Mutating an antibody Fv against UPF0235 protein IH630_05350

Target, the archaeal UPF0235 protein IH630_05350: MPRARDGYTQPTTGGCLIWIDASPGASKTETTGVNQWRKALQIKIAAQPKEGEANEELVRFISEALSIPRKGIEIVSGHRSSSKVIMVPMTEERVLRIFGE

Starting Fv, numbered sequentially along each chain: VH: EVQLQESGPSLVKPSQTLSLTCSVTGDSVTDLVGSWIRKFPGNKLEYMGYITVDGATYYHPSLKSRISITRDTSKNQYYLQLNSVTTEDTATYYCASNNGSVWGAGTTVTVSS VL: DIVLTQSPATLSVTPGDSVSLSCRASQSVGSIIHWYQQKSHESPRLLIKYAKTLESGIPSRFSGSGSGTDFTLSINSVETEDFGMYFCQQNLSAPLTFGGGTKLEIK

Computed backbone of the complex, before any changes:
């Protein structure tokens, strides 16, 4: 995948791409900042790194944070990697308002 | 189960405005992305634009001066308005949701005097 | 604009053959490419999203591969209902673009 054009997001058809560095095995799922060099939103994941569990928890977290249905969130790349790209059906502007720059 | 159905005129005269409606059932337009796509004679597809869940719009640059995509959340409908049509706007028009996961049946619009 | 070039323009086959359809992007789209089927007198139907992910309800004889600029839709053992037009579409960058299509027809 190409890197995000600016920050950790990029507009796409019907929504926004979000570059994420995910860290499984945390006690609580939360954002921990933006890595400006990697151009990624850093998120600790309250799930084990077992395949599927961390991805499900990430989707749950994003769904709640953005107030959008889980079915509208798609993992575009990085299903088995800490470096992930997701698509959300929401403008880049609203994503940045919620998760910050 | 999301379903979409286009409605509107099949014949429009040059210089007039083409207005189409997309009726949505099975989900709310506030939870969907609404898109308009057209297929020209000769099987060329053009992505005309879309409206996001938070109501922002995107339009193809070649259409930006004459296109409008809107929605009515109480009627659960999307609308396409294309001003100043020419014979080159003759096409089958589709509405679609969620980046093409669901399509309407399409409506053929001919622009002719 | 990102141009998608599909080849071949027409592919004539006998039911039971396995085929591959090509889509090449003028610049990298990562994996953000979708494949549609359109049969005569029908709406387009999403087959594959994000280069490789089979849409729900699509037969497993369809598969997608590739990343970056070169993408392939494969149909293992073509069935009579598979004849029609196939389009790729990139979703990475506006303006959103479709390929010119490949017609799959009976030999």
């Amino acid at each position: 995948m190409p890197r995000a054009r600016d920050g950790y997001t990029q507009p796409t058809t019907g929504g926004c791409l979000i570059w994420i560095d995910a860290s499984p095995g945390a006690s609580k799922t939360e954002t921990t900042g933006v890595n400006q060099w990697r151009k990624a939103l850093q998120i600790k994941i309250a799930a084990q790194p077992k395949e599927g569990e961390a991805n499900e928890e990430l989707v749950r977290f994003i769904s709640e944070a953005l107030s959008i249905p889980r079915k509208g969130i798609e993992i575009v790349s990085g299903h088995r990697s800490s470096s992930k790209v997701i698509m959300v059906p929401m403008t880049e502007e609203r994503v940045l308002r919620i998760f910050g720059e | 189960e999301v379903q979409l159905q286009e409605s509107g005129p099949s014949l429009v005269k040059p210089s007039q405005t083409l207005s189409l409606t997309c009726s949505v059932t099975g989900d709310s337009v506030t939870d969907l992305v609404g898109s308009w796509i057209r297929k020209f004679p000769g099987n060329k597809l053009e992505y005309m634009g879309y409206i996001t869940v938070d109501g922002a719009t995107y339009y193809h640059p070649s259409l930006k001066s004459r296109i409008s995509i809107t929605r009515d959340t109480s009627k659960n409908q999307y609308y396409l308005q294309l001003n100043s049509v020419t014979t080159e706007d003759t096409a089958t028009y589709y509405c679609a949701s969620n980046n093409g996961s669901v399509w309407g049946a399409g409506t053929t619009v001919t622009v002719s005097s | 604009d990102i141009v998608l070039t599909q080849s071949p323009a027409t592919l004539s086959v006998t039911p039971g053959d396995s085929v591959s359809l090509s889509c090449r992007a003028s610049q990298s789209v990562g994996s953000i490419i979708h494949w549609y089927q359109q049969k005569s007198h029908e709406s387009p139907r999403l087959l594959i999203k994000y280069a490789k992910t089979l849409e729900s309800g699509i037969p497993s004889r369809f598969s997608g591969s590739g990343s970056g600029t070169d993408f392939t839709l494969s149909i293992n053992s073509v069935e009579t209902e598979d004849f029609g037009m196939y389009f790729c579409q990139q979703n990475l960058s506006a303006p959103l673009t479709f390929g010119g299509g490949t017609k799959l027809e009976i030999k």

All structures and binding effects here are computed, and only experiments could confirm them.

Round 1. VH T52->L + VL Y50->M. The threonine grazes target G14 and T91; the tyrosine hydrogen-bonds to target E74 and lies against E74 and V76. Carrying both mutations, the binder is predicted to be greatly impaired relative to the incumbent, the starting Fv. No reliable pose emerges, and neither mutation can be blamed alone.

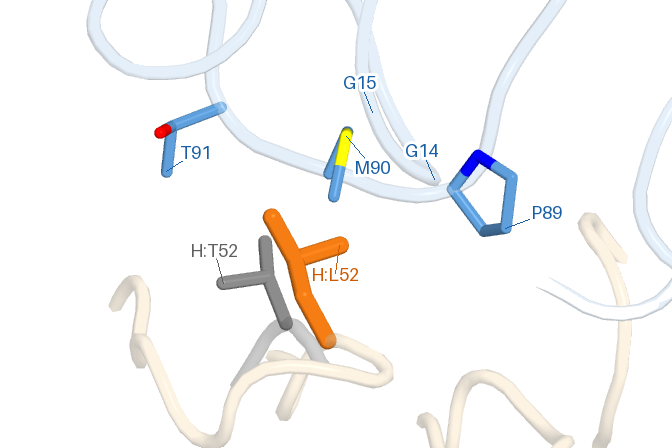
VH T52->L near target G14 and T91, with the old side chain gray, the new one orange and target residues blue. Only one of the repeated predictions is pictured each time, with dashes for its possible hydrogen bonds; the text follows the consensus of the predictions, so the two can differ.

Round 2. VL S31->A removes a hydroxyl from a residue brushing target M1 and V76. It is expected to leave binding about as is, and the incumbent stays. Alanine still brushes M1, suggesting the hydroxyl contributes little.

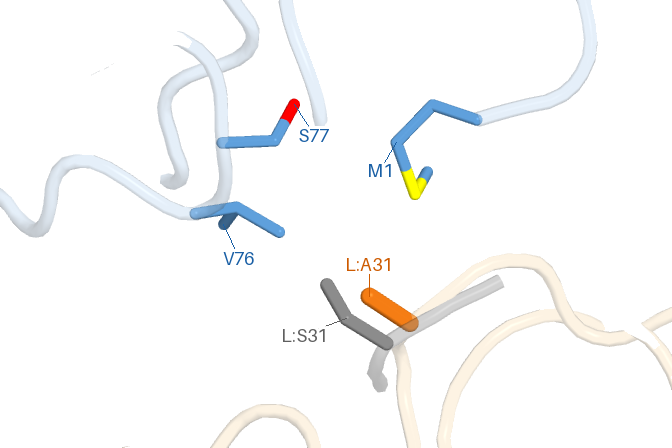
VL S31->A near target M1 and V76.

Round 3. VH D54->Y replaces a hydrogen-bond partner of target T91. The variant is modelled as a far worse binder than the incumbent. It cannot be placed confidently; a bulky ring may suit this polar site less than a short carboxylate.

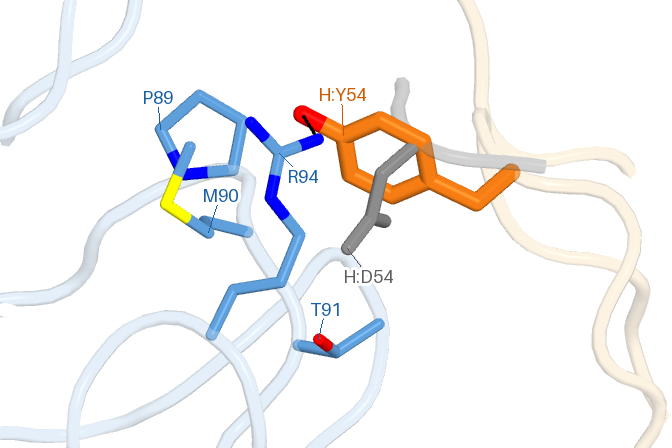
VH D54->Y near target T91 and R94.

Round 4. VL G30->V adds a branched side chain where glycine skims target M1 and P2. Engineered into the incumbent, it loosens predicted binding. Valine finds no lasting contact, and VL I32 loses target M1, perhaps because the loop shifts without glycine's flexibility.

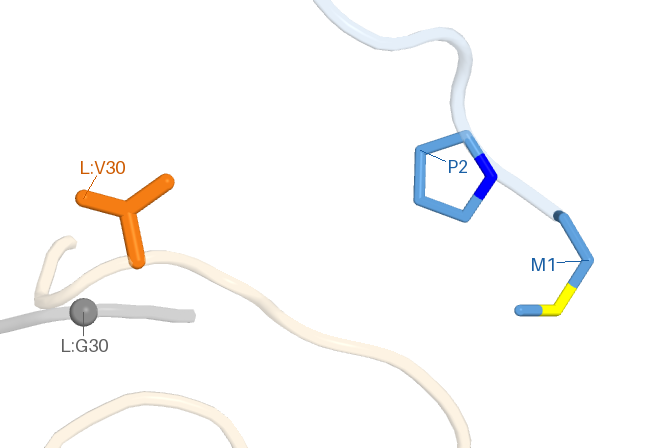
VL G30->V near target M1 and P2.

Round 5. VH Y50->F + VL Y50->T. The VH tyrosine hydrogen-bonds to the target T12 backbone and covers T13 and G14; the VL tyrosine engages target E74 and V76. Computed call: little difference, so neither is kept. Phenylalanine retains the packing without the bond, and threonine keeps only V76. New contacts may compensate: VH D54 with target R94, VL L92 with target P2, and VL A94 with target T12.

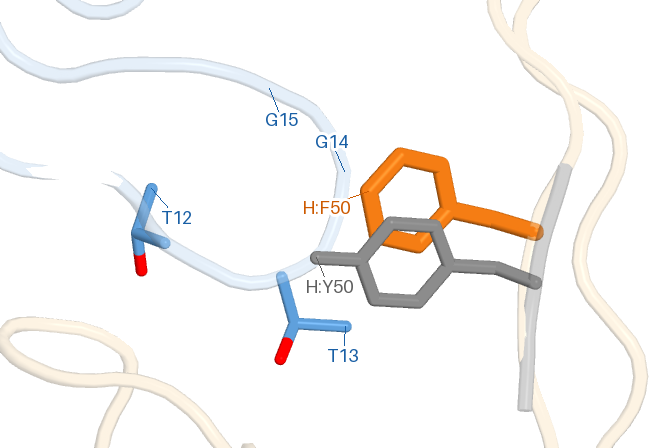
VH Y50->F near target T12, T13 and G14.

Round 6. VH D27->L + VL Y50->E. The aspartate forms a salt bridge with target K71, and the tyrosine bonds to target E74. With this pair, predicted binding is severely impaired, and no dependable pose results. Losing the bridge and placing a carboxylate beside E74 are both plausible causes.

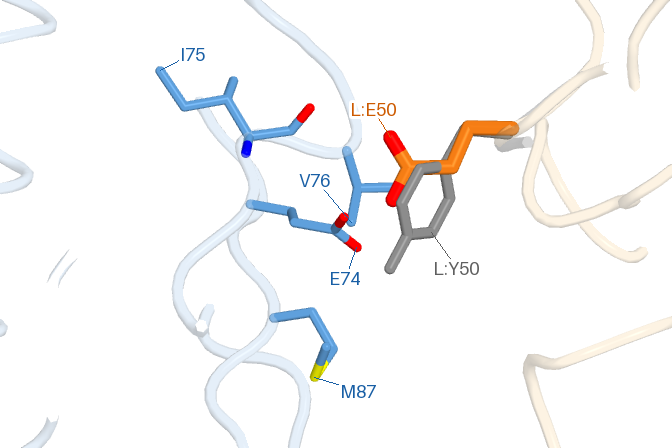
VL Y50->E, laid onto the earlier design's pose, near target E74 and V76.

Round 7. VH V53->A + VL Y50->G shrinks residues resting on target P89 and on target E74 and V76, respectively. The pair is expected to weaken binding greatly. The pose is unresolved, but stripping packing surface from both sites likely hurts.

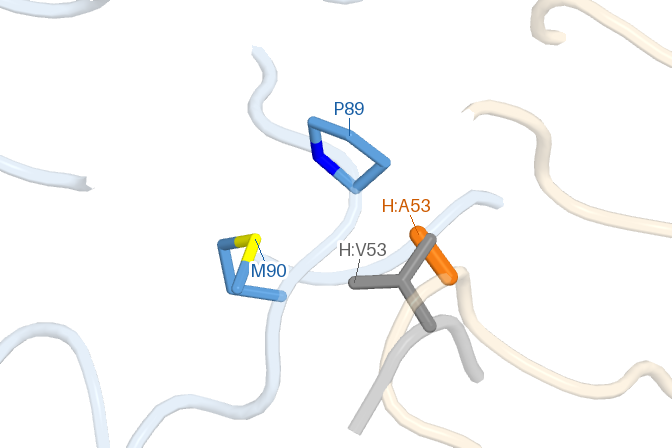
VH V53->A near target P89 and M90.

Round 8. VH Y50->H + VL Y50->F swaps the rings facing target T12 to G14 and target E74 and V76. The variant is predicted to be about as good as the incumbent, which stays. Histidine bonds to the target T13 backbone, while phenylalanine keeps its site's packing and adds target M87. VH Y58 reaches target T13, and VL N91 loses its bond to target T12. The hydrogen bond to E74 appears dispensable in this setting.

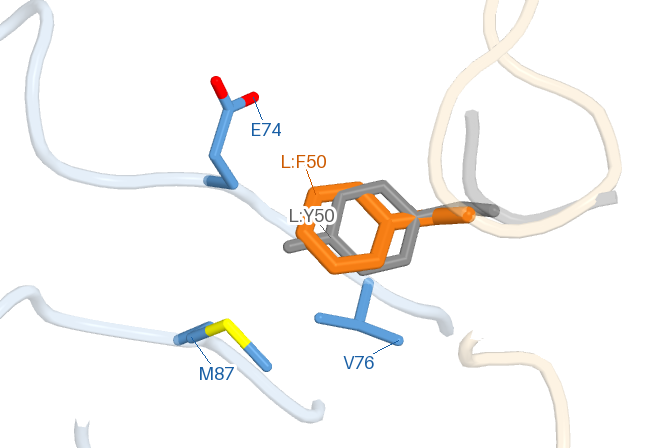
VL Y50->F near target E74, V76 and M87.

Round 9. VL G30->A + VL Y50->L alters the glycine skimming target M1 and P2 and the tyrosine on target E74 and V76. Built into the incumbent, the pair sharply loosens modelled binding. No trustworthy pose remains; a stiffer loop, a branched nonpolar group beside E74, or both could be responsible.

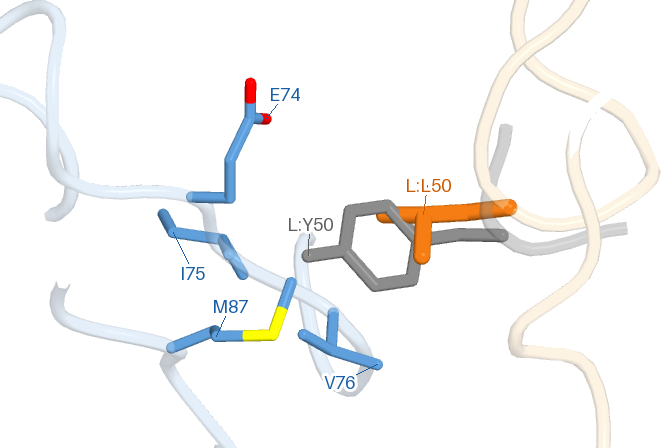
VL Y50->L near target E74 and V76.

Round 10. VL G30->N + VL I32->L. The glycine borders target M1 and P2, and the isoleucine presses against target M1 and L17. Predicted call: worse. Asparagine makes no stable contact, leucine trades M1 for target T12, and VL N91 loses its bond to T12. Packing here seems to depend on shape as well as hydrophobicity.

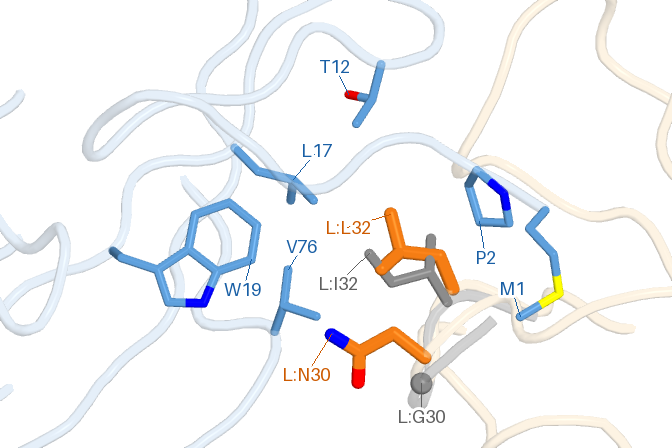
VL G30->N + VL I32->L near target M1, T12 and L17.

Round 11. VL Y50->N changes only the tyrosine on target E74 and V76. Carrying it, the binder is essentially unchanged in predicted binding, so tyrosine stays. Asparagine keeps the E74 bond and V76 contact, VH Y50 bonds to the target G15 backbone, and VL L92 meets target P2 and W19. A small polar group can apparently stand in for the ring.

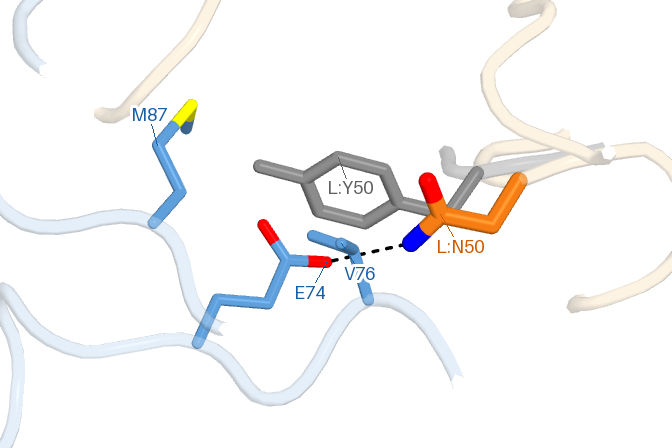
VL Y50->N near target E74 and V76.

Round 12. VH V53->L + VL N91->S. The valine rests on target P89; the asparagine hydrogen-bonds to target T13 and, through its backbone, to T12. The pair is expected to improve binding, and this variant becomes the incumbent. Leucine spans target I68, P89 and M90, with a backbone-to-backbone bond to P89, and serine gains a similar bond to target T13. Fuller nonpolar packing and backbone pairing may both help, though their shares are unknown.

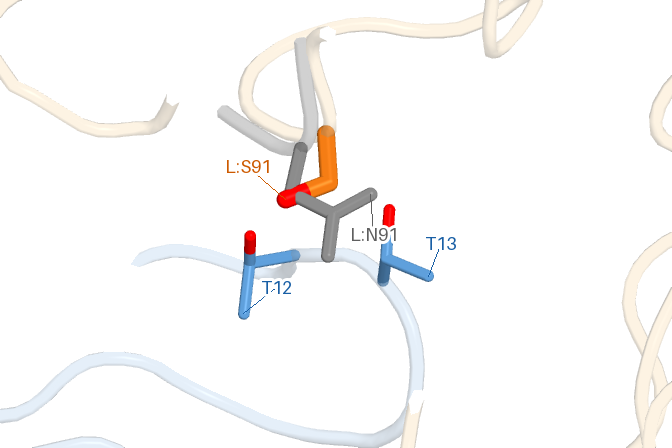
VL N91->S near target T12 and T13.

Round 13. VH N98->L replaces a CDR-H3 residue with no persistent target contact. The variant is a better predicted binder than the incumbent and replaces it. Leucine settles on target G14, VL Y50 reaches target M87, and the VL L92 and A94 backbones bond to target T13. Meanwhile VH V33 loses target G14 and P89, and VH Y50 loses its bond to target T12. Having no side chain, G14 probably lets leucine approach closely enough to outweigh the losses.

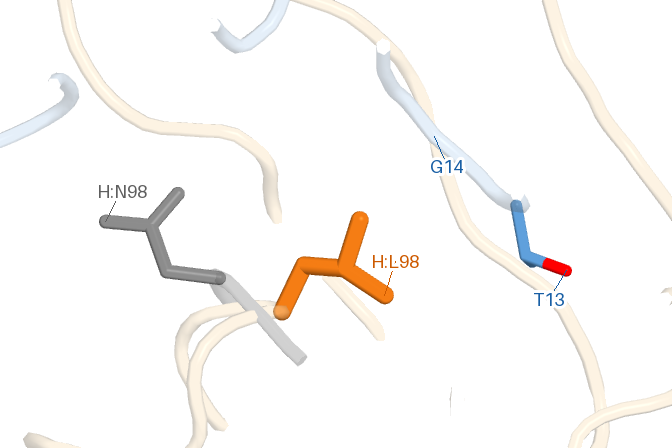
VH N98->L near target T13 and G14.

Round 14. VL T53->P alters a residue in faint contact with target H79. Introduced into the incumbent, it loosens computed binding. Proline still grazes H79, the VL S91 and L92 backbones bond to target T12, and VL Y50 loses target M87. The contacts give no clear explanation, though proline may strain CDR-L2.

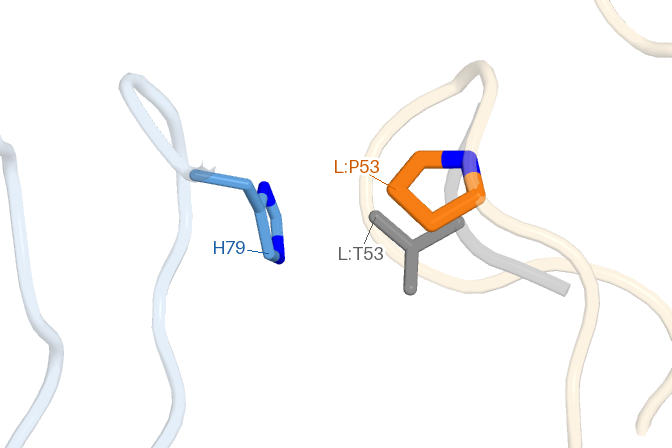
VL T53->P near target H79.

Round 15. VL Y50->L + VL S93->G. The tyrosine bonds to target E74 and now covers E74, V76 and M87; the serine just reaches target T13. Modelled call: far worse, with no credible pose. The echo of round 9 casts suspicion on leucine, although glycine could also slacken CDR-L3.

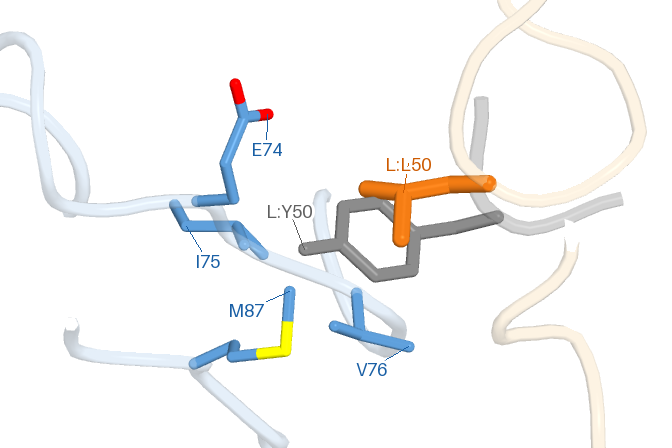
VL Y50->L near target E74, V76 and M87.

Round 16. VL S93->Y + VL A94->E. The serine brushes target T13, to which the alanine backbone hydrogen-bonds. Carrying both, the binder is improved in predicted binding and becomes the incumbent. The tyrosine backbone now bonds to T13 and glutamate lies against it, while the backbone bonds from VL positions 92 and 94 disappear. Glutamate forms no salt bridge, so the pair may work by reseating the loop.

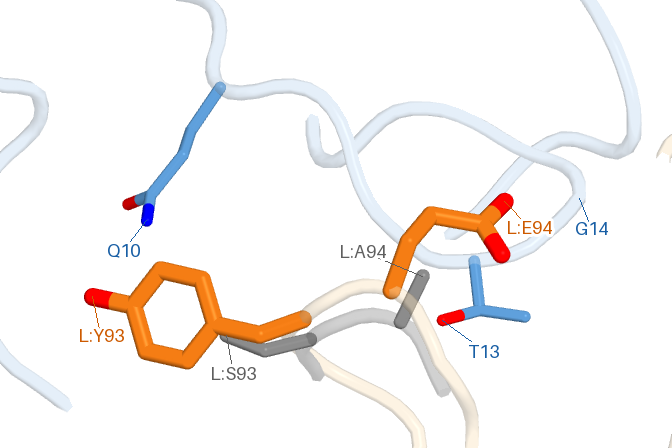
VL S93->Y + VL A94->E near target Q10, T13 and G14.

Round 17. VL I32->L + VL L92->Y. The isoleucine contacts target M1 and L17; the leucine lightly borders target Q10 to T13 and L17. The pair is expected to weaken binding greatly and is dropped. VL L32 trades L17 for target T12, and tyrosine bonds to target Q10. The VL S91 and Y92 backbones also bond to T12, and VH N99 to target E74. The added bonds may fail to repay disturbed packing, but the contacts do not explain so large a loss.

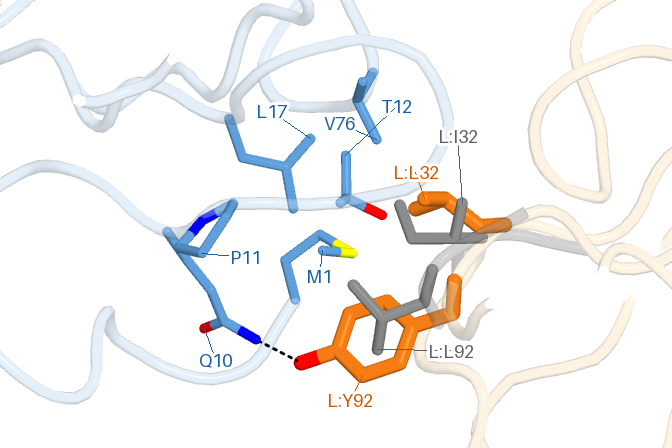
VL I32->L + VL L92->Y near target M1, Q10, T12 and L17.

The best design is the round 16 incumbent, predicted to bind far better than the start. It carries VH V53->L + VH N98->L + VL N91->S + VL S93->Y + VL A94->E.

Final Fv: VH: EVQLQESGPSLVKPSQTLSLTCSVTGDSVTDLVGSWIRKFPGNKLEYMGYITLDGATYYHPSLKSRISITRDTSKNQYYLQLNSVTTEDTATYYCASLNGSVWGAGTTVTVSS VL: DIVLTQSPATLSVTPGDSVSLSCRASQSVGSIIHWYQQKSHESPRLLIKYAKTLESGIPSRFSGSGSGTDFTLSINSVETEDFGMYFCQQSLYEPLTFGGGTKLEIK

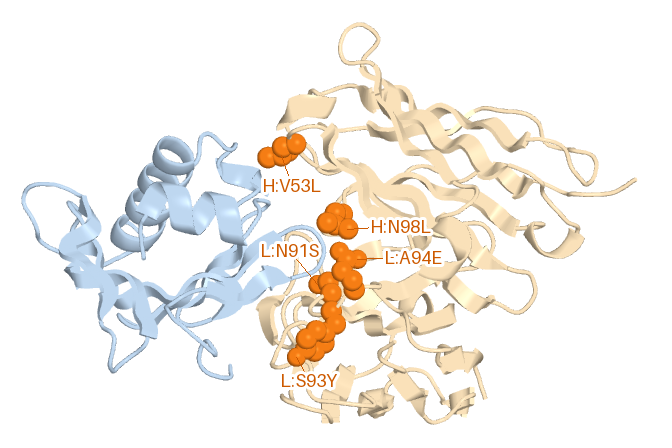
The final complex, with the target pale blue, the binder pale orange and side chains that differ from the start as orange spheres.

The predictions favor a binder that closes around target T13 and G14. VL S91 and Y93 supply backbone hydrogen bonds to T13, VL E94 and L96 lie against it, and aromatic VH Y50 and nonpolar VH L98 cover G14. Leucine at VH 53 suits the nonpolar patch at target I68 and P89. Of the retained mutations, only VH N98->L shows its benefit alone.

Around that center, the models favor complementary charges: VH D27 with target K71, VH D54 with target R94, and VL K49 with target E74. They also favor keeping VL I32 on target M1 and L17, and an aromatic or small polar residue at VL 50 beside target E74 and V76.

They disfavor tyrosine at VH 54, valine in place of VL G30, and proline at VL 53. Other VL G30 replacements, leucine at VL 32, and leucine, methionine, glutamate or glycine at VL 50 also look worth avoiding, although that evidence comes only from paired mutations.